The target is a DUF7344 domain-containing protein from Halosimplex.

Target sequence: MTVDDEDELDTAFELLADRRRRAVVEFLRAAPRGALELPALVDAVATECEADPDALASSLHHRHLPKLDDAGVVEFDREEGVVSYDSHPLVERCLDVAQSYRSDQWMHRSSKSD

Starting nanobody, numbered sequentially along the chain: DVQLVESGGGSVQAGGSLRLSCAASGKNFSTYLMGWFRQAPGKEREGVAAGSWYLGTRYYADSVKGRFTVSLDNAENTVYLQMNSLKPEDTALYYCAASRSALYGSSSAEDYDYWGQGTQVTVSS

Folding the sequences together gives this model.
């Protein structure tokens, strides 16, 4: 009877198993309004992931953004060409755990001062 | 090709202000994290402030928060550091830097791919 719970967990792990989809969500949730225009999002993700921008734009439009949209993590407004983050507690928790594995952010800590 | 050139350094009395500029050329840095670092004699280079144009995010070291403001002019491909209420401990060589990783670039110098040659800021009491 917990099929929906298992499906949500499977979906979250599948969504986050791809570096490009993680970057999409991270850029959107870091943006001041939680949204970016698709060309700006493509440029940012391509730079971050060292991906070909044209191939990335195609895969984001036809595969990755629909996957994230279907899961309720983003909203892709095709008419305005805007992608926005739709708060998703499970995905947020998973990303926060992944972030905790990294060294200091801009909290002014040095690895040498451990 | 790619250059980051700092300017605006100089000498000022404590409590004064200076505005540093970093002119970037040879690449569009709109998707980068642009950072300011400083190094005083005998000390390690430390991150001061950073900003991203696309994300609109801004980061500051605790020692400068509330006194320094980073801003970006994408049309002029230029990054600014407004430094107010300057203290003698702000005396250092200030560097502009750019990190390809806008998500994971940090106050650690190792995260930055491009560097300027620096501009000197001296704050006297």
């Amino acid at each position: 009877m917990t099929v929906d719970d298992e499906d949500e967990l499977d979906t979250a792990f599948e969504l986050l198993a791809d570096r490009r989809r993680r970057a999409v969500v991270e850029f959107l949730r870091a943006a001041p309004r939680g949204a970016l225009e698709l060309p700006a999002l493509v440029d940012a993700v391509a730079t971050e992931c060292e991906a070909d921008p044209d191939a990335l734009a195609s895969s984001l439009h036809h595969r990755h953004l629909p996957k994230l949209d279907d899961a309720g993590v983003v909203e892709f407004d095709r008419e305005e060409g805007v992608v926005s983050y739709d708060s998703h507690p499970l995905v947020e928790r998973c990303l926060d755990v992944a972030q905790s594995y990294r060294s200091d952010q801009w909290m002014h800590r040095s690895s040498k001062s451990d | 090709d790619v250059q980051l050139v700092e300017s605006g350094g100089g000498s000022v009395q404590a409590g004064g202000s200076l505005r540093l500029s970093c002119a970037a050329s040879g690449k569009n840095f709109s998707t980068y994290l642009m950072g300011w670092f400083r190094q005083a004699p005998g000390k390690e280079r430390e991150g001061v402030a950073a900003g991203s144009w696309y994300l609109g995010t801004r980061y500051y070291a605790d020692s400068v928060k509330g006194r320094f403001t980073v801003s970006l002019d994408n049309a002029e491909n230029t990054v600014y550091l407004q430094m107010n209420s300057l203290k003698p401990e702000d005396t250092a060589l200030y560097y502009c830097a750019a990190s390809r990783s806008a998500l994971y670039g940090s106050s650690s110098a190792e995260d930055y791919d491009y560097w300027g040659q620096g501009t000197q800021v001296t704050v006297s009491s």

All structures and binding effects described here come from computation, not experiment.

The first candidate is L33D+Y54H. The binder's L33, in CDR1, grazes target W106, while Y54, in CDR2, lies lightly against target L36 and A40. The pair ranks far worse than the start, with no reliable binding pose. Replacing a hydrophobic leucine with a charge may be costly, but either mutation could be responsible.

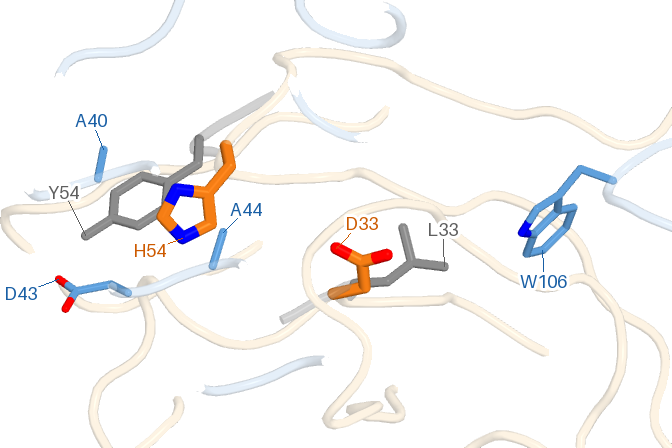
L33D+Y54H is laid onto the earlier pose near target A40, D43, A44 and W106, with old side chains gray, new ones orange and target residues blue. Each close-up shows one of several predicted models, with close polar atoms joined by dashes; the text counts only contacts that most of the models share.

Next comes T31N+Y104S+S108Y. In CDR1, T31 contacts target D43, A44 and T47, hydrogen-bonding to T47. In CDR3, Y104 packs against and hydrogen-bonds to target R102, while S108 has no steady partner. Computed binding goes up, making this the running best. N31 hydrogen-bonds to target D43, S104 keeps only faint contact, and Y108 rests against target R109. The binder's Y59 and K65 also gain contacts. The broader interface may explain the gain, though no single mutation can be credited.

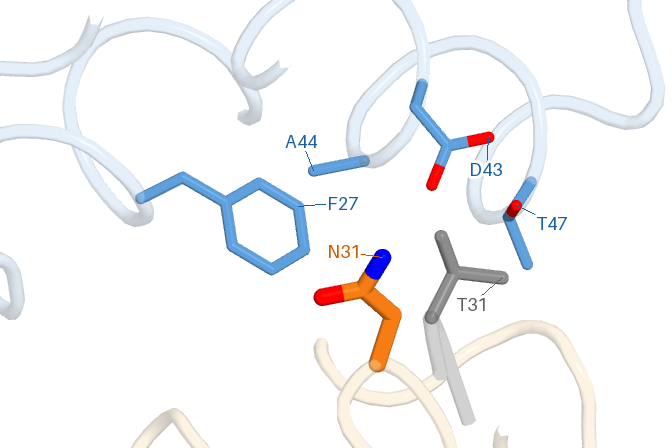
T31N is shown with target F27, D43, A44 and T47.

S104W+G105Q+Y108F alters CDR3, where S104 brushes target E48 and R102, the G105 backbone hydrogen-bonds to target W106, and Y108 meets target R109. The modelled interface deteriorates sharply, leaving no dependable pose. Glycine allows backbone angles that other residues disfavor, so losing it may distort the loop.

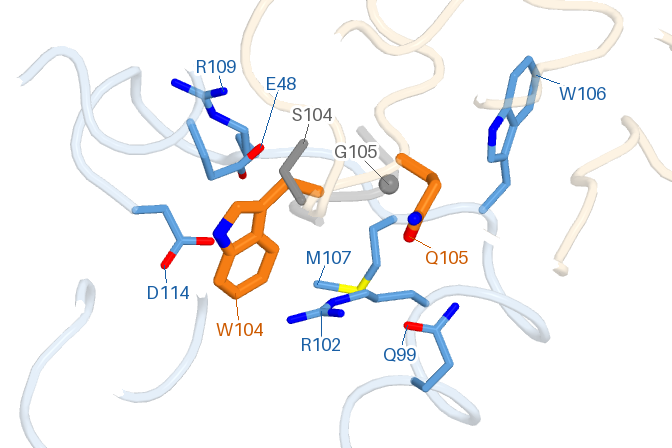
S104W and G105Q appear with target residues including E48, R102 and W106.

In Y54A+R100K, the binder's Y54 starts out against target F27, and R100, in CDR3, forms a salt bridge with target E50. This candidate is expected to enhance affinity greatly and becomes the running best. A54 still touches F27, while K100 lies along target T47 and E50, without a clear salt bridge in this model. Alanine may fit beside F27 more easily than tyrosine, and lysine preserves the positive charge, but their contributions are not separated.

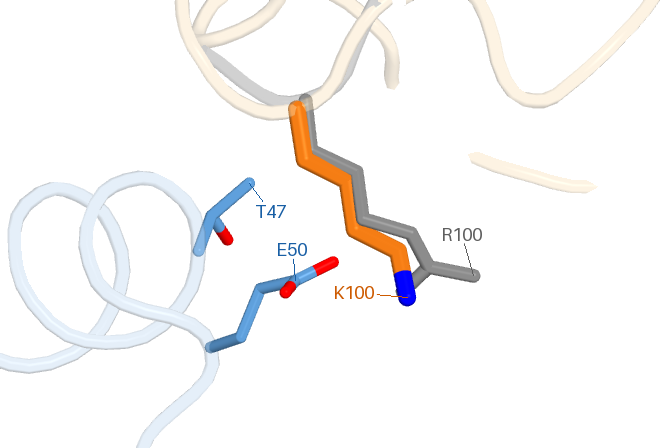
R100K is shown beside target T47 and E50.

Y32H+S101L changes a CDR1 tyrosine resting on target T47 and a CDR3 serine hydrogen-bonded to target E48. It is predicted to impair binding severely, and no credible pose emerges. Leucine has no hydroxyl to offer the glutamate, and histidine may cover T47 less well.

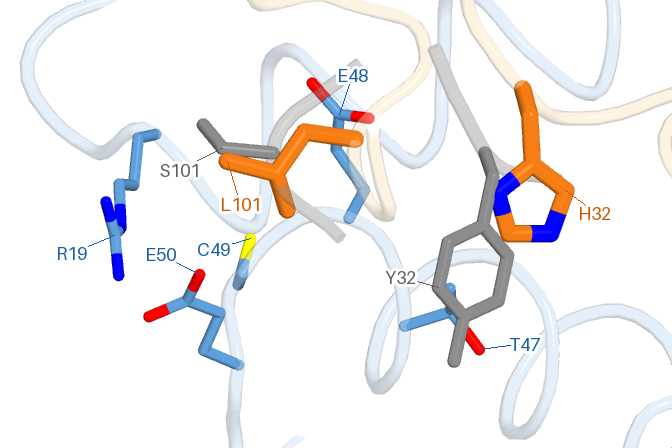
Y32H and S101L are drawn near target R19, T47, E48 and E50.

The following candidate is N31S+S107T. N31 touches target F27 and A44 and hydrogen-bonds to D43, while S107, in CDR3, lies against target W106 and hydrogen-bonds to R109. Computed binding falls steeply, with no trustworthy pose. Serine may be too short to stand in for asparagine, or threonine's branch may fit poorly, but the known contacts do not explain so large a loss.

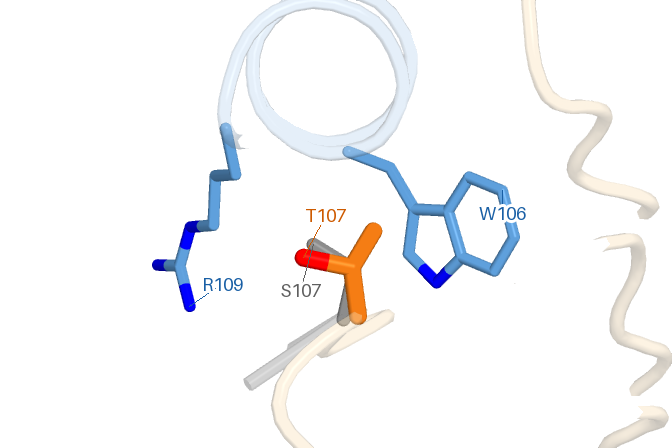
S107T is shown with target W106 and R109.

N31I+S107G+Y108R revisits both positions and adds Y108, which packs against and hydrogen-bonds to target R109. It ranks much worse, and its placement is uncertain. Isoleucine and glycine cannot form side-chain hydrogen bonds, and the new arginine could repel R109, so there are several possible causes.

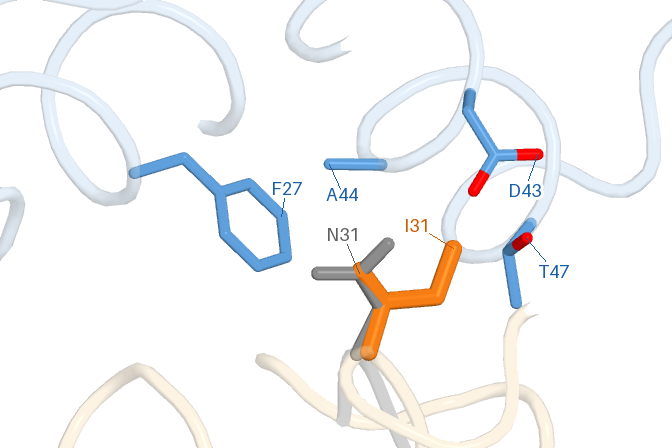
N31I is laid onto the earlier pose among target F27, D43, A44 and T47.

G105W+E110D pairs the binder glycine whose backbone bonds to target W106 with a CDR3 glutamate that has no lasting target contact. A large reduction in affinity is expected, and the complex cannot be modelled reliably. Tryptophan in place of glycine is the likelier cause, since it adds bulk just where the backbone approaches the target.

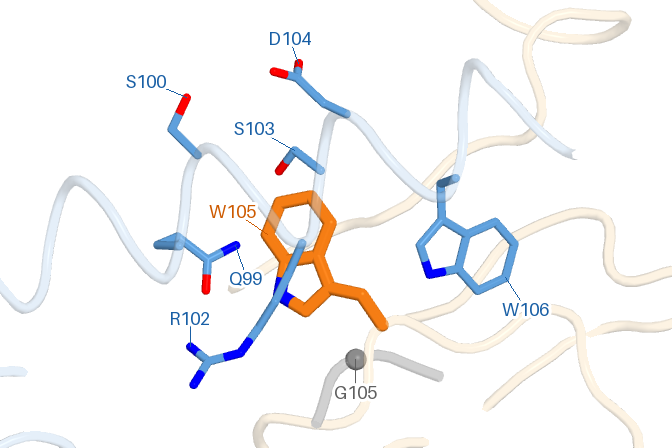
G105W is overlaid on the earlier pose near target R102, S103 and W106.

S52A+W53F changes CDR2 residues that make no steady contact with the target. The modelled interface improves, and this candidate takes over as the running best. Neither new side chain engages the target, but the binder's T57 now reaches target Q99. The effect may be indirect, through the shape of CDR2.

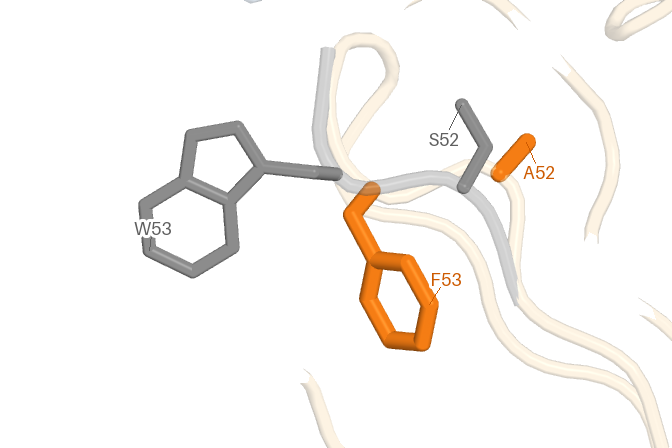
S52A and W53F are shown with no target residue close enough to draw.

With N31G+A54L, both residues being replaced touch target F27, and N31 also meets A44. Binding is predicted to be strongly impaired. The pose shifts: G31 hardly reaches the target, L54 settles on target L36 and A40, and the binder's T57 and Y59 lose their links to target Q99. New contacts elsewhere do not compensate. A larger residue at 54 may displace the binder, although the lost N31 side chain could also matter.

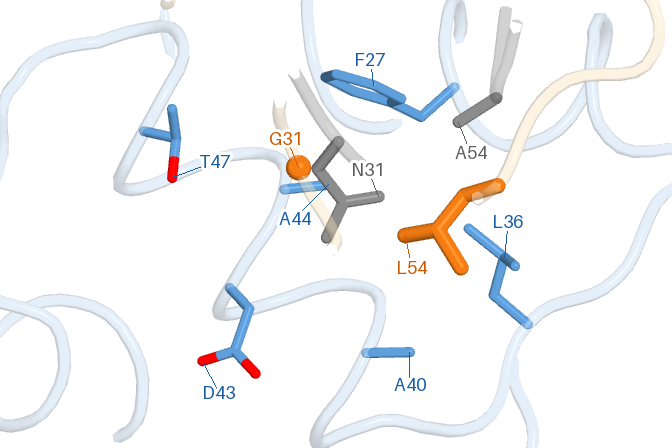
N31G and A54L appear with target F27, L36, A40 and A44.

N31T+K100R+S107P restores two starting residues and introduces a proline. Beforehand, N31 touches target F27 and A44, K100 has a salt bridge to target E50, and S107 rests on target W106. Computed binding is essentially unchanged, so the running best stays. T31 keeps the same partners, R100 keeps the salt bridge, and P107 spreads across target Q105, W106 and R109. Arginine seems about as suitable as lysine, hinting that Y54A drove the earlier large gain.

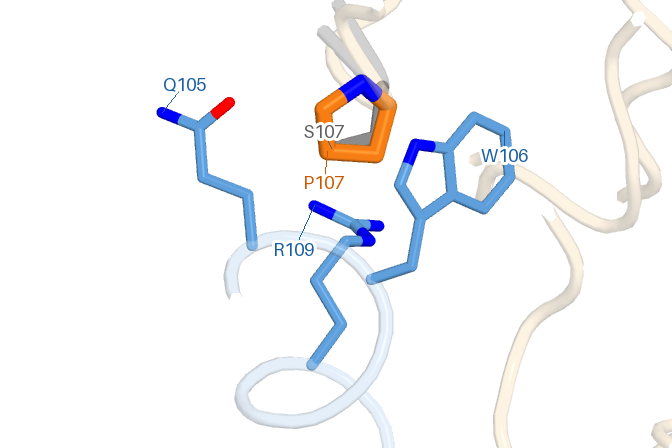
S107P is shown against target Q105, W106 and R109.

Y32R+A102P+G105P replaces the tyrosine on target T47 and the binder residues whose backbones hydrogen-bond to target E48 and W106, respectively. The modelled interface deteriorates badly, with no convincing pose. Proline lacks a backbone NH and restricts the chain, which probably suits neither position.

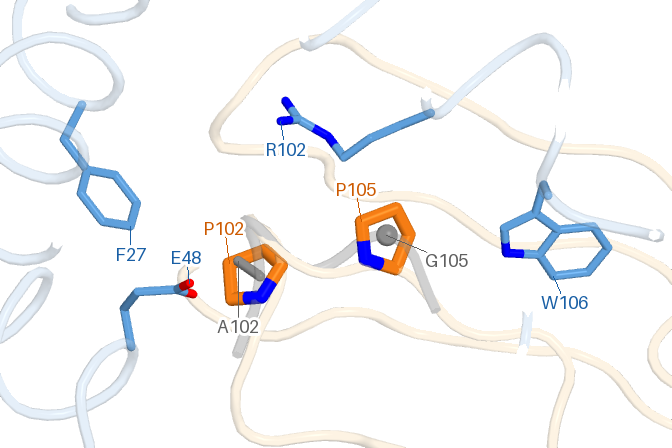
A102P and G105P are drawn with target F27, E48, R102 and W106.

Next is Y59I+S101N. Y59, in CDR2, hydrogen-bonds to target Q99 and packs against R102, S103 and W106, while S101 bonds to target E48. The candidate ranks far below the running best. I59 retains only W106, N101 scarcely touches E48, and the binder's T57 loses target Q99. Isoleucine lacks tyrosine's reach and hydroxyl, and asparagine, though polar, apparently cannot reproduce serine's geometry.

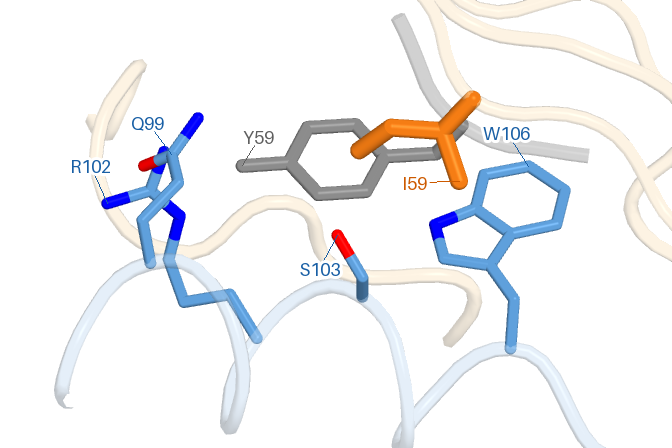
Y59I is shown with target Q99, R102, S103 and W106.

K100N+Y112I exchanges the lysine paired with target E50 and a CDR3 tyrosine that skims target W106. It is expected to reduce affinity substantially. N100 hydrogen-bonds to E50 and the backbone of target T47, but the salt bridge is gone, as is the bond between binder S101 and target E48. I112 has no steady contact. Neutral hydrogen bonds may be a poor substitute for the charge, though Y112 could also be supporting the loop.

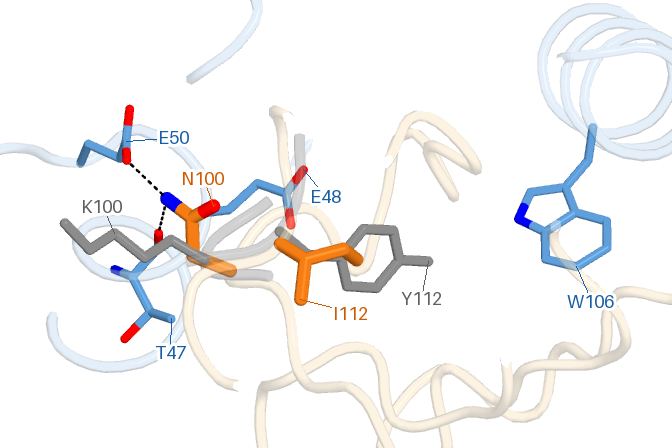
K100N and Y112I appear with target T47, E48, E50 and W106.

In Y32R+S106K, the binder gives up the tyrosine on target T47 and a CDR3 serine at the edge of target W106. Computed binding drops heavily, and no pose is well supported. Every replacement of Y32 has accompanied a large loss, suggesting that its ring matters, although it is never changed alone.

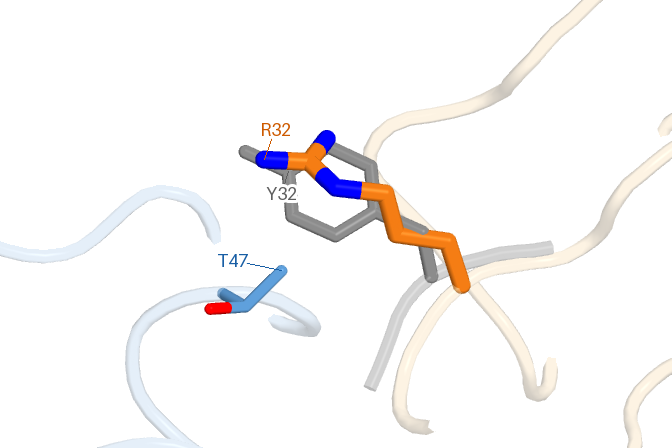
Y32R is shown beside target T47.

A50R+S104K+S106D introduces charges where A50, in CDR2, packs against target W106, S104 brushes target E48 and R102, and S106 grazes W106. The prediction is severely impaired binding, without a reliable pose. Arginine may crowd the tryptophan, and lysine would bring positive charge near R102.

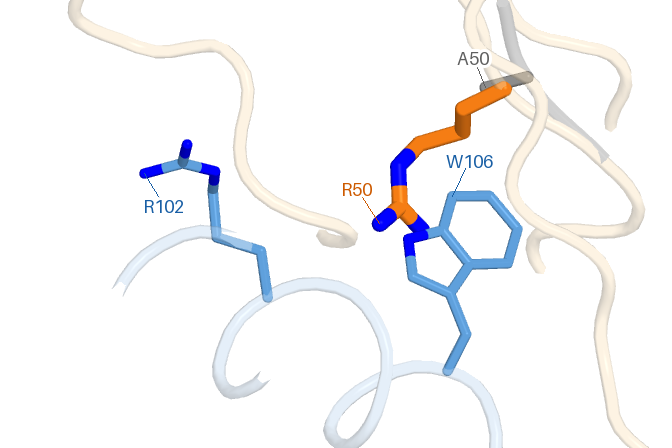
A50R is laid onto the earlier pose beside target R102 and W106.

A50L+S104G tries uncharged residues at the alanine under target W106 and the serine near target E48 and R102. It too ranks far worse and yields no dependable pose. Leucine could also be too large for position 50, while glycine might loosen CDR3.

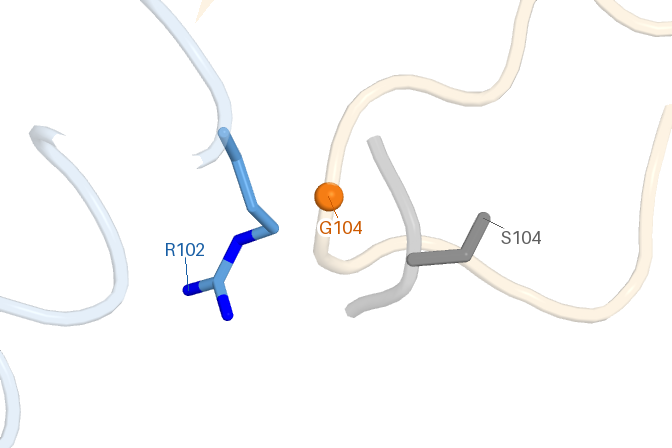
S104G is overlaid on the earlier pose near target R102.

K100G+S101D replaces the binder's partners for target E50 and E48. The modelled interface deteriorates markedly, and the pose shifts. G100 makes only faint contact. D101 gains a salt bridge with target R19 but sits close to the like-charged E48, and the binder's T57, Y59 and D62 lose contacts. The new ion pair probably cannot offset that repulsion and the missing lysine.

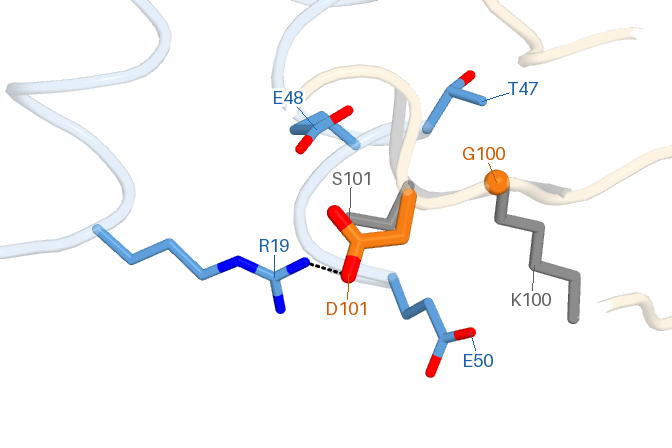
K100G and S101D are drawn with target R19, T47, E48 and E50.

A54W+S101K+S107F enlarges small binder residues that contact target F27, E48 and W106, respectively. Affinity is expected to fall sharply, and no credible pose is found. Although lysine could in principle pair with E48, these sites may lack room for such large side chains.

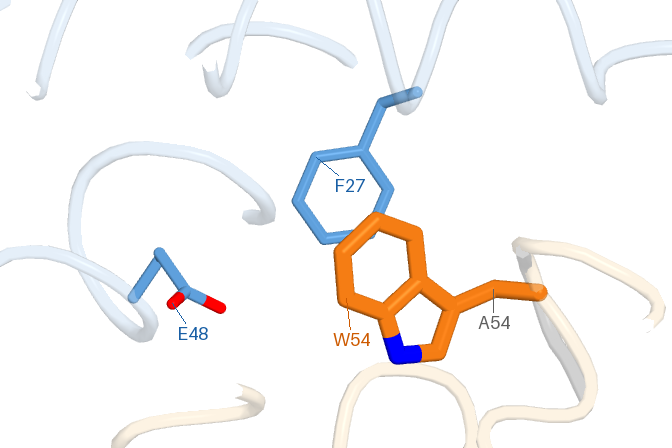
A54W is laid onto the earlier pose near target F27 and E48.

The overall best is the S52A+W53F candidate, which carries T31N+S52A+W53F+Y54A+R100K+Y104S+S108Y relative to the start. It ranks far better than the starting nanobody, and its interface is predicted with confidence.

Final sequence: DVQLVESGGGSVQAGGSLRLSCAASGKNFSNYLMGWFRQAPGKEREGVAAGAFALGTRYYADSVKGRFTVSLDNAENTVYLQMNSLKPEDTALYYCAASKSALSGSSYAEDYDYWGQGTQVTVSS

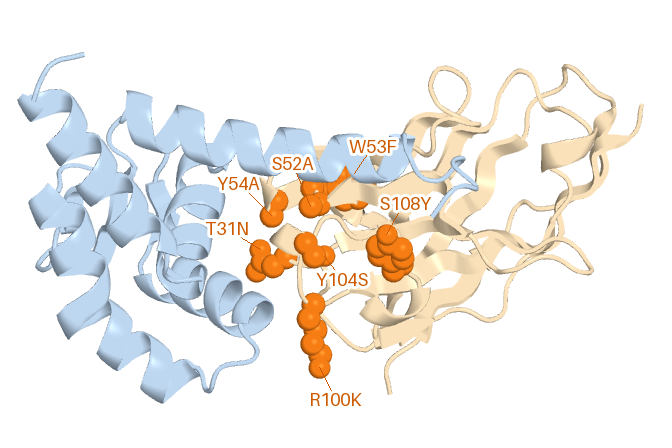
The final complex shows the target in pale blue, the binder in pale orange and the side chains that differ from the start as orange spheres.

Because mutations always come in groups, the preferences at single positions are inferences. The predictions favor a binder that grips target E48 through the hydroxyl of S101 and the backbones of A102 and L103, with the L103 side chain against target A23 and E26. Beside these, binder position 100 does best with lysine or arginine facing target E50. Around target W106, they favor a small A50, glycine at 105, serine or proline at 107, and Y59, whose ring and hydroxyl extend to target R102 and Q99. Near target F27, A44 and T47, they favor alanine at binder position 54, leucine at 55, asparagine or threonine at 31, and tyrosine at 32.

The changes to avoid, according to these predictions, are added bulk at binder positions 50 and 54, replacement of S101, G105 or the tyrosines at 32 and 59, proline at 102, loss of the positive charge at 100, and negative charge next to target E48.